Engineer: The target is a mannose-6-phosphate isomerase-like protein of the cupin superfamily, from Actinoplanes.

Target sequence: MRKLSFADLDTGDQGPRFTNVLPGHVTDRGGFRIYPEPGHRTHDGPGRHTHPIPEVFYIVQGQGEIEIEGEVVDKFEAGEAILIEPEEDHHLISRGEGPLAFVWMHLEPVE

Starting minibinder sequence: QSKPVKILAEFAKRYGKGSFFALAAAVQQELGEPLTLEELEEVRKFVREYLKEAGEDEDDEDEDV

Predicted structure:
Amino acid sequence: MRKLSFADLDTGDQGPRFTNVLPGHVTDRGGFRIYPEPGHRTHDGPGRHTHPIPEVFYIVQGQGEIEIEGEVVDKFEAGEAILIEPEEDHHLISRGEGPLAFVWMHLEPVE
Amino acid sequence: QSKPVKILAEFAKRYGKGSFFALAAAVQQELGEPLTLEELEEVRKFVREYLKEAGEDEDDEDEDV
Repeated sequence: MRKLSFADLDTGDQGPRFTNVLPGHVTDRGGFRIYPEPGHRTHDGPGRHTHPIPEVFYIVQGQGEIEIEGEVVDKFEAGEAILIEPEEDHHLISRGEGPLAFVWMHLEPVE
Repeated sequence: QSKPVKILAEFAKRYGKGSFFALAAAVQQELGEPLTLEELEEVRKFVREYLKEAGEDEDDEDEDV
């Protein structure tokens, strides 16, 4: 897991891209999540949440903690991004009184 | 259309489908203020429709995050 800023993703005159962070294409598979409730934990329960491809979260609003392999390893706030490596067990936890909202995006290599 | 949705529509013309992340970031950067829950839902609906026009019929909200 790497925490990033918007500036780390912005590669110049074509807008935000992953060229400097994870060379390759941004996939079409993604979405936008809104979690109004304080303390919401994504994929809550005893299980792991993993996938074989990397993922980027961009935090649009709110703040929280990122849990990797069962441990809180960092905090996040609006304007920050989170890069998840392939097969990392990850959960986002909302830590605030307002909604947590973010974009999520699965990334596939060009080649 | 609300102000966030107008910003999204302008950026969608500029960045195309593969940059929908930039659309959400542009809303956050341009407004500089927290959105209401209603405004966040409008943004979510815009992103969902934007992705559907690219050939996706379903939103995978429950499966991936």

Analyst: Every structure and every effect on binding here is computed rather than measured.

Engineer: I'm tempted to drop the binder variant with K17Q, D62S and D64Q. Would that mean missing a better binder?

Analyst: No, it is predicted to bind about the same, so the starting design stays the parent. In the binder's tail, Gln64 gives up the salt bridge to target Arg29 but makes a backbone hydrogen bond to His106, while Ser62 adds one to target Arg33. These changes may offset each other. Position 17 has no steady contact either way.

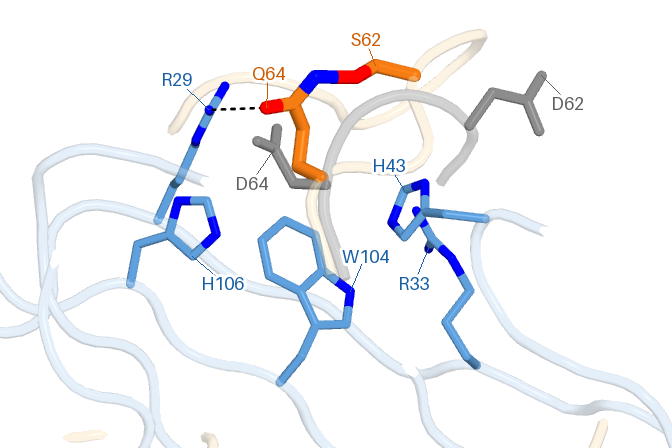
D64Q and D62S near target Arg29, Arg33, Trp104 and His106, with old side chains gray, new ones orange and target residues blue. The close-ups each come from a single predicted structure, whose polar contacts are dashed; the discussion ignores those that don't recur across predictions.

Engineer: Would Y15W be a gain or a loss for binding?

Analyst: Neither, by prediction. Tyr15, in the binder's first helix, rests against target Gln14 and Gly15. The larger tryptophan also reaches Pro16, but either ring seems adequate for this loop.

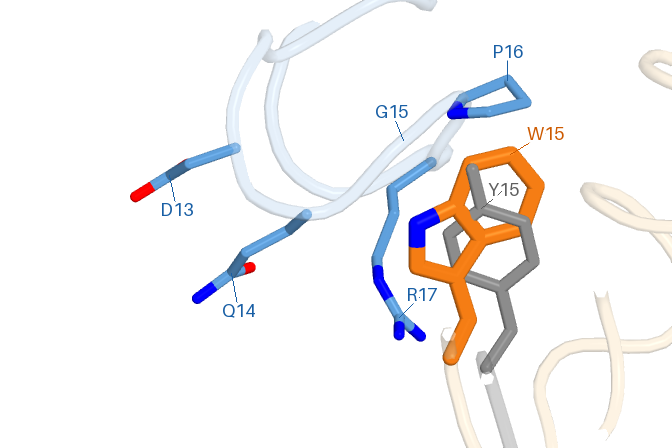
Y15W beside target Gln14, Gly15 and Pro16.

Engineer: How does the variant with A25R, L40R and D60V compare with the parent in affinity?

Analyst: It falls far short in the prediction, with no reliable placement on the target. In the parent, Ala25 in the second helix meets target Phe6 and Tyr58, and Leu40 in the third meets target Ile34, Gln61, Pro99 and Ala101. Long, charged arginines probably suit these largely nonpolar patches poorly. Asp60 has no steady contact, though no edit is isolated.

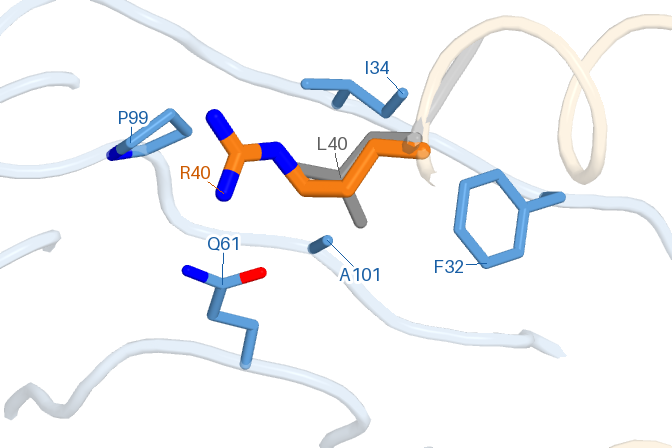
L40R with target Phe32, Ile34, Gln61, Pro99 and Ala101.

Engineer: Is E41R expected to be affinity-enhancing or affinity-reducing?

Analyst: It is expected to be neither. Glu41, in the third helix, leans on target Ile34, which arginine only grazes. Neither forms a salt bridge, which may be why reversing the charge matters so little.

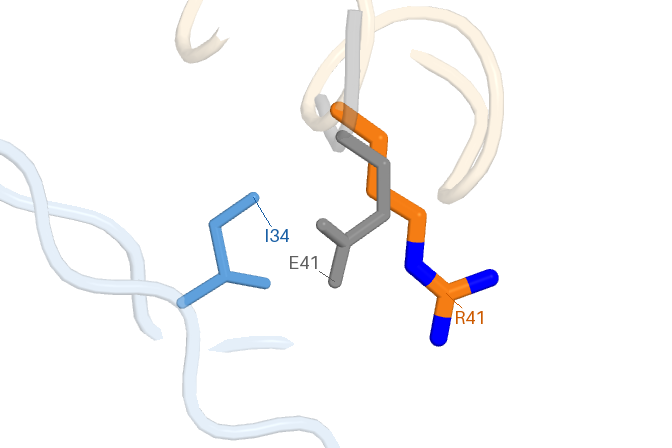
E41R beside target Ile34.

Engineer: Would dropping A24M mean missing a better binder?

Analyst: No, predicted binding is about the same. Ala24, in the second helix, touches target Phe32 and Val103, and methionine extends to Tyr58 and Val60 as well. The flexible chain appears to fit, but more contact brings no clear benefit.

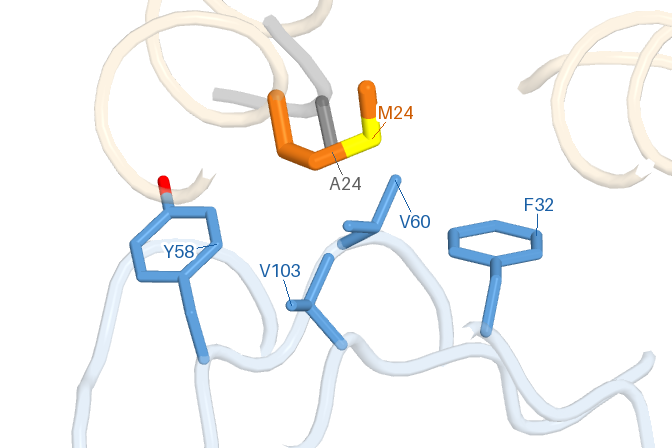
A24M among target Phe32, Tyr58, Val60 and Val103.

Engineer: Is D57K a gain or a loss?

Analyst: A predicted gain, and it becomes the parent. Asp57, in the binder's acidic tail, has no steady contact, whereas lysine forms a salt bridge with target Asp28 and lies against Arg29. Replacing an acid near Asp28 plausibly helps the tail settle there.

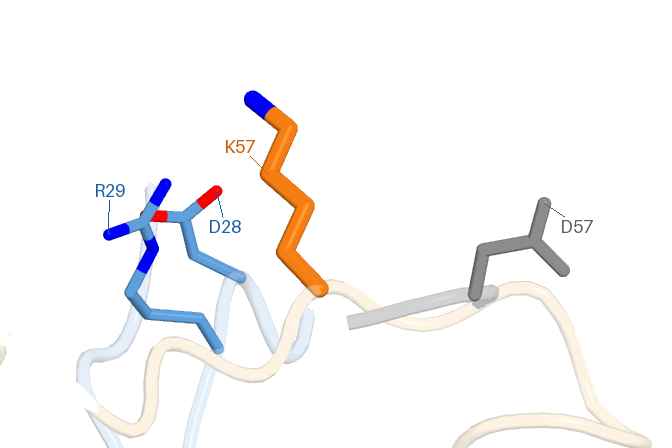
D57K near target Asp28 and Arg29, with the old binder laid onto the new pose.

Engineer: How do F21L and V65I together compare with the parent?

Analyst: They match it closely in predicted affinity, so neither is kept. Leu21, in the second helix, retains the phenylalanine's contacts with target Phe18 and Met105, trading Gly30 for Pro16 and Tyr58. At the tail's tip, Ile65 sits much as valine does, against target Arg33, Phe57, Phe102 and Trp104, but loses the backbone hydrogen bond to His90. Both edits preserve nonpolar character, which may explain the tolerance.

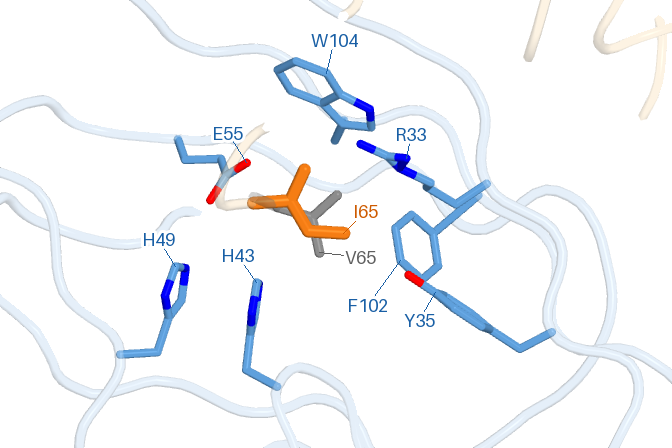
V65I near target Arg33, His43, His49, Phe102 and Trp104.

Engineer: Should I expect L35V to enhance or reduce affinity?

Analyst: Neither is expected. This residue, in the loop between the binder's second and third helices, hydrogen-bonds to target Gln61 through its backbone, and valine does that too.

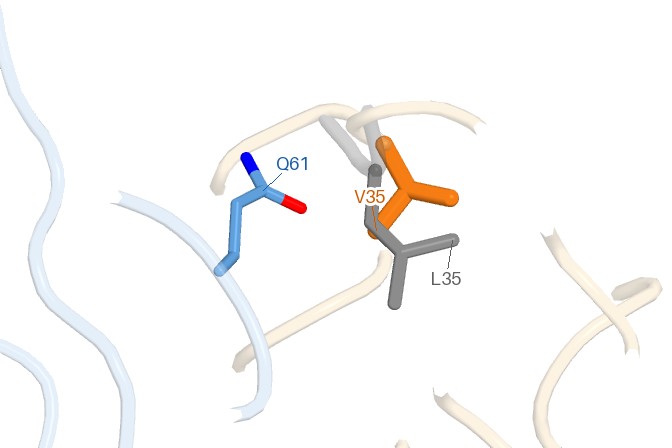
L35V beside target Gln61.

Engineer: I'm inclined to drop the E56A and K57H pair. Would I miss a better binder?

Analyst: No, its predicted binding is about level with the parent's. His57 replaces the salt bridge to target Asp28 with a hydrogen bond between their backbones. Ala56, like the glutamate, only skims the target near Thr27. So the salt bridge looks dispensable here, and shedding the aspartate may be what helps at 57.

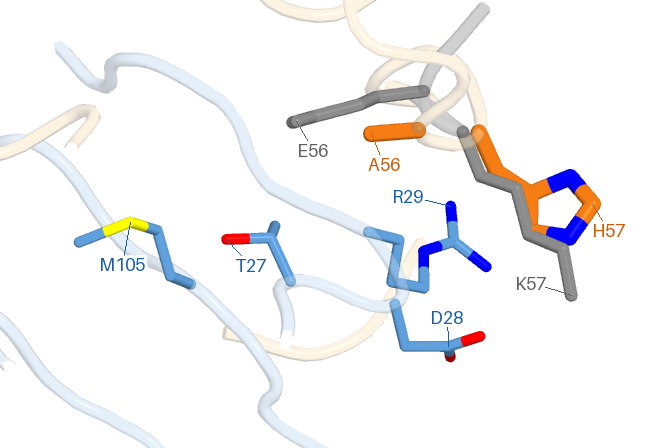
K57H and E56A near target Thr27, Asp28 and Arg29.

Engineer: Would L40H with L51E be a gain or a loss?

Analyst: A large predicted loss, with no trustworthy bound arrangement. The parent's Leu40 nestles against target Phe32, Ile34, Pro99 and Ala101, while Leu51 merely brushes target Gly30 and Gly31. A polar ring at 40 may spoil that nonpolar fit, but the new charge at 51 could also disturb the binder's third helix.

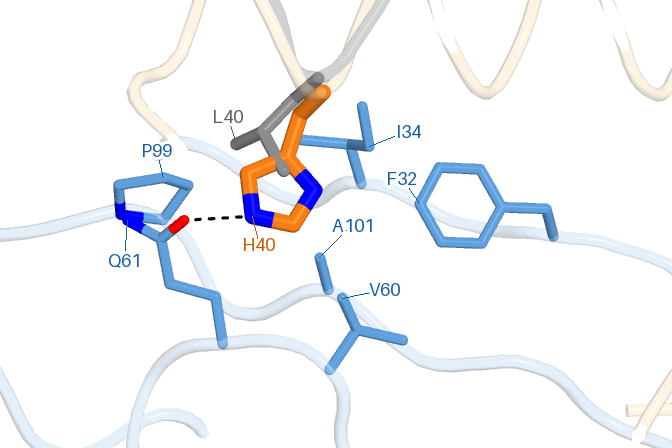
L40H with target Phe32, Ile34, Pro99 and Ala101.

Engineer: Where does A25V with D59S stand against the parent?

Analyst: It outperforms it in predicted affinity and becomes the new parent. Val25 keeps alanine's contacts with target Phe6 and Tyr58 and adds Pro16. Ser59 lies against target Trp104, whereas the aspartate only grazes Arg33. A modestly larger nonpolar group may fill the first site better, and a neutral tail residue may suit the tryptophan, but I can't divide the credit.

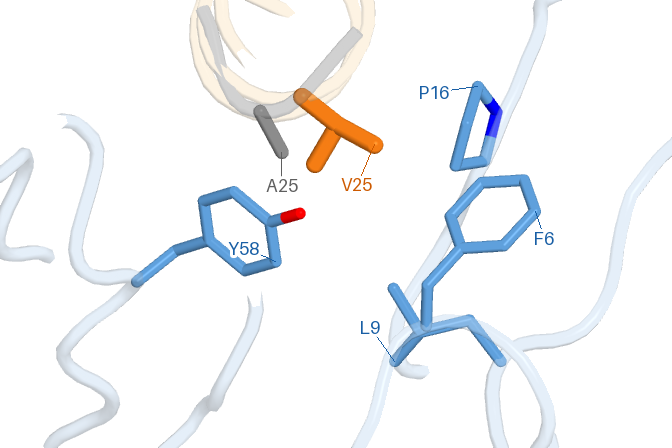
A25V among target Phe6, Leu9, Pro16 and Tyr58.

Engineer: Are V27L and V65I together expected to enhance or reduce affinity?

Analyst: They are expected to enhance it, and both carry forward. Val27, in the second helix, has no steady contact, but leucine reaches target Val60. Ile65 keeps valine's aromatic neighbours and its backbone hydrogen bond to target His90, losing those to His43 and His49. The added nonpolar contact at 27 is a plausible cause, though it isn't isolated.

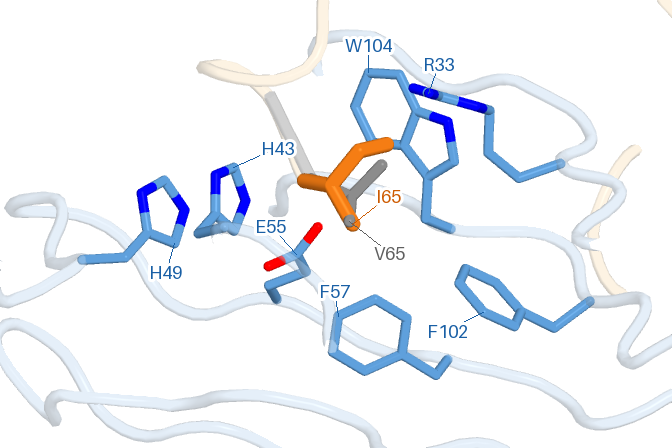
V65I near target Arg33, Phe57, Phe102 and Trp104.

Engineer: If I drop A22M with D60Y, do I miss a better binder?

Analyst: No, drop it; predicted binding declines. Met22, in the second helix, adds target Arg17 to alanine's contacts with Gly15 and Pro16, but binder Tyr15 loses its hold on that same loop. The methionine may be crowding it out. Tyr60 keeps the backbone hydrogen bond to target Arg33, although it can't be cleared of blame.

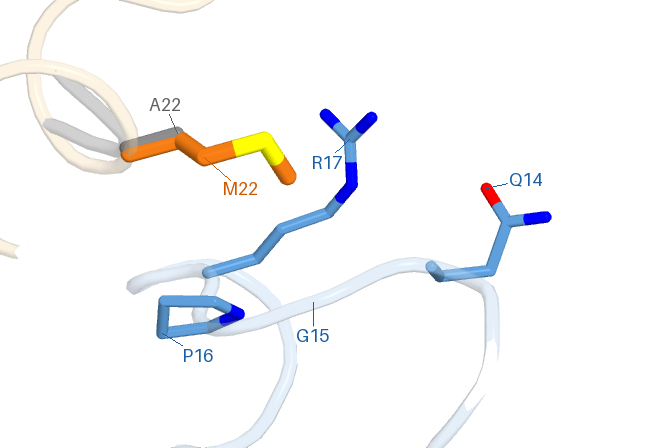
A22M beside target Gln14, Gly15, Pro16 and Arg17.

Engineer: Do F21N, P34K and L40F add up to a gain or a loss?

Analyst: A large loss, as modelled. The parent's Phe21 sits among target Leu9, Phe18, Val56, Tyr58 and Met105. Asparagine hydrogen-bonds to target Tyr58 and the Arg17 backbone but abandons most of that nonpolar contact, and binder Tyr15 again loses its loop. Lys34 leans more on target Gln61 than proline does, and Phe40 keeps leucine's neighbours while adding Gln61. I suspect the polar residue at 21, though the edits come together.

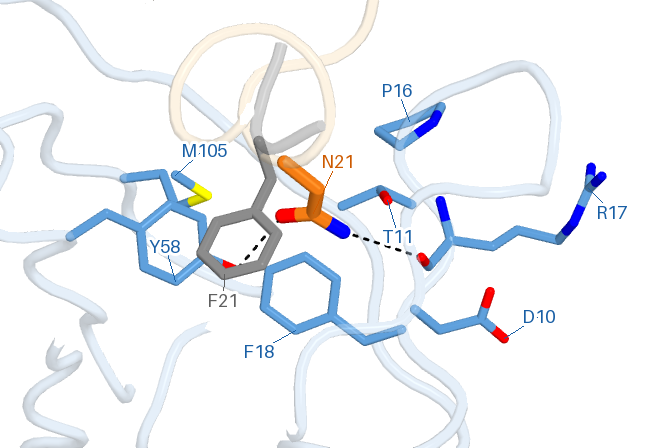
F21N near target Arg17, Phe18, Tyr58 and Met105.

Engineer: How does D64F compare with the parent?

Analyst: Their predicted affinities match closely, so the parent stays. Phenylalanine loses the salt bridge to target Arg29 but lies against Arg29, Trp104 and His106, keeping the backbone hydrogen bond to His106. Surface contact seems to make up for the lost charge pair.

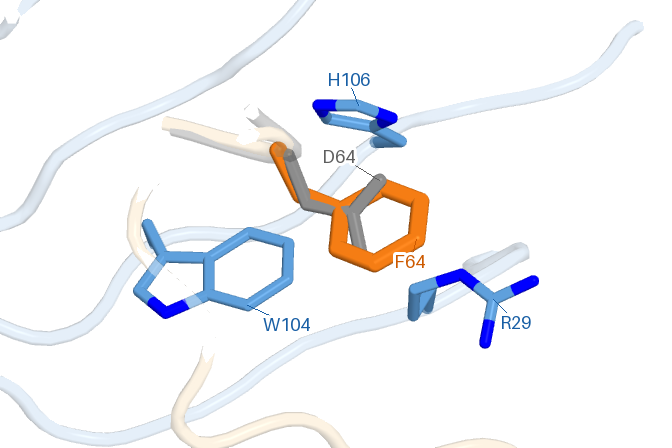
D64F among target Arg29, Trp104 and His106.

Engineer: Is the combination of L35M, D64F and I65A expected to be enhancing or reducing?

Analyst: It is expected to be enhancing, and it becomes the parent. Met35 keeps the backbone hydrogen bond to target Gln61, and Phe64 again trades its salt bridge for contact with target Arg29. Ala65 retains only target Trp104, losing Arg33, Phe57, Phe102 and the hydrogen bond to His90. The contacts don't explain this gain, and D64F alone is neutral.

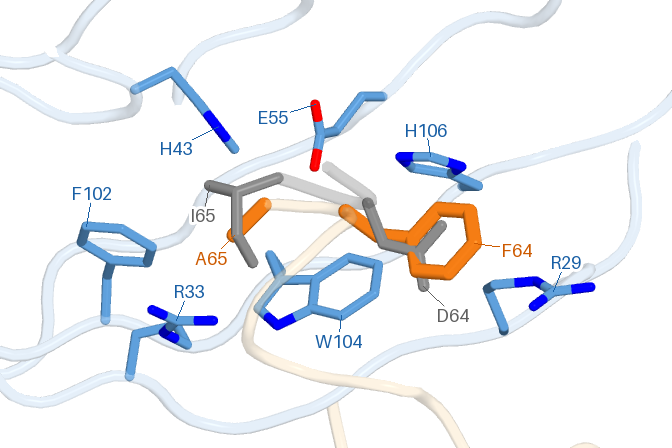
I65A and D64F near target Arg29, Arg33, Phe102, Trp104 and His106.

Engineer: I'm tempted to drop the variant with E41S, E61D and F64M. Would I miss anything better?

Analyst: No, it is predicted to bind much like the parent. Ser41 grazes target Ile34 as glutamate does, and Asp61 loses a backbone hydrogen bond to target Arg33. Met64 reproduces phenylalanine's contacts with target Arg29, Trp104 and His106, suggesting that no ring is needed there.

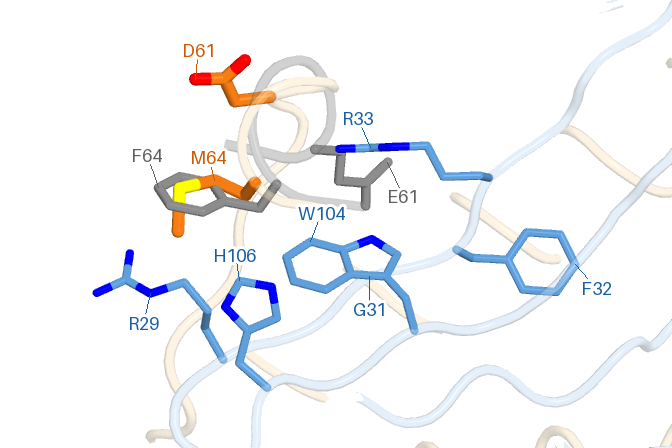
F64M and E61D near target Arg29, Arg33, Trp104 and His106.

Engineer: Would K17S, A24L and Q29M together be a gain or a loss?

Analyst: A large computed loss. Ser17 gives up a faint contact with target Gln14. Leu24 touches only target Val103, as alanine does, while Met29 adds target Pro16 to glutamine's contact with Phe6. Nearby, binder Phe20, Phe21 and Ala22 lose target Gly30, Leu9 and Gly15, respectively. Branched leucine may unseat the helix where flexible methionine fits an earlier parent, but the other edits could be responsible.

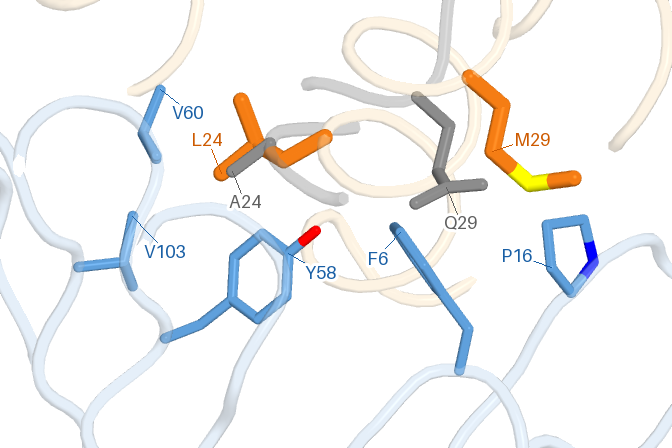
A24L and Q29M near target Phe6, Pro16, Tyr58 and Val103.

Engineer: How does the variant with V47I, E61T and A65I compare with the parent?

Analyst: It comes out ahead in predicted affinity, and all its edits are kept. Ile47, in the third helix, meets target Phe32 as valine does. Thr61 loses the backbone hydrogen bond to target Arg33. Ile65 regains target Arg33, Phe57 and Phe102, with backbone hydrogen bonds to His49 and His90. Refilling that site may contribute, but the earlier gain with alanine argues against crediting isoleucine alone.

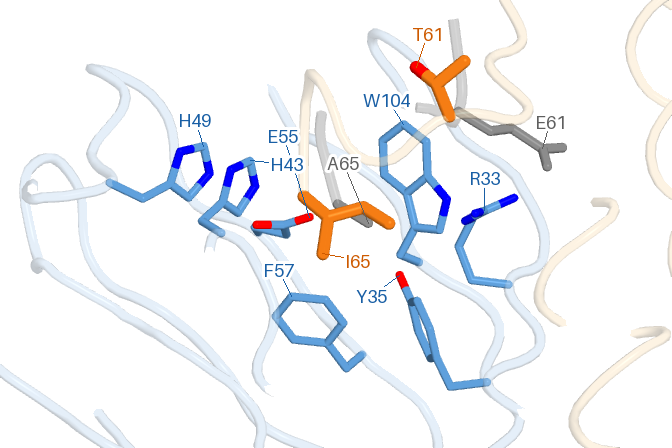
A65I and E61T near target Arg33, His49, Phe57 and Trp104.

Engineer: Which design is best overall?

Analyst: That last variant, which is predicted to bind far better than the start and has a confidently modelled interface. It carries A25V, V27L, L35M, V47I, D57K, D59S, E61T, D64F and V65I.

Final sequence: QSKPVKILAEFAKRYGKGSFFALAVALQQELGEPMTLEELEEVRKFIREYLKEAGEKESDTDEFI

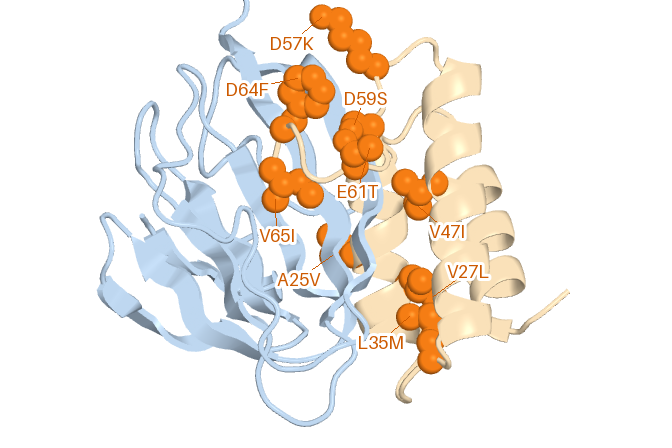
The whole final complex, with the target pale blue, the binder pale orange and side chains that differ from the start as orange spheres.

Engineer: What does this target want from a binder?

Analyst: The predictions favor nonpolar helix faces against the target's strands. Binder Phe20 and Phe21 cover target Val103 and Met105, with leucine tolerated at 21. Compact Val25 fits by target Phe6 and Tyr58, and binder Gln28 hydrogen-bonds to Tyr58. Binder Leu40, Val43, Arg44 and Ile47 gather around target Phe32. An aromatic residue at 15 and alanine at 22 suit the target loop around Gly15.

In the tail, they favor fewer acids, particularly at 57, while keeping backbone hydrogen bonds and contact with target Trp104. Binder Asp62 still pairs with target Arg33. Position 64 accepts varied side chains, and isoleucine at 65 fills an aromatic site, though alanine also appears in an improved design.

They argue against polar or charged residues at 21, 25 and 40, and for caution with bulk at 22 or branching at 24. Those warnings all come from combined edits, so they remain inferences.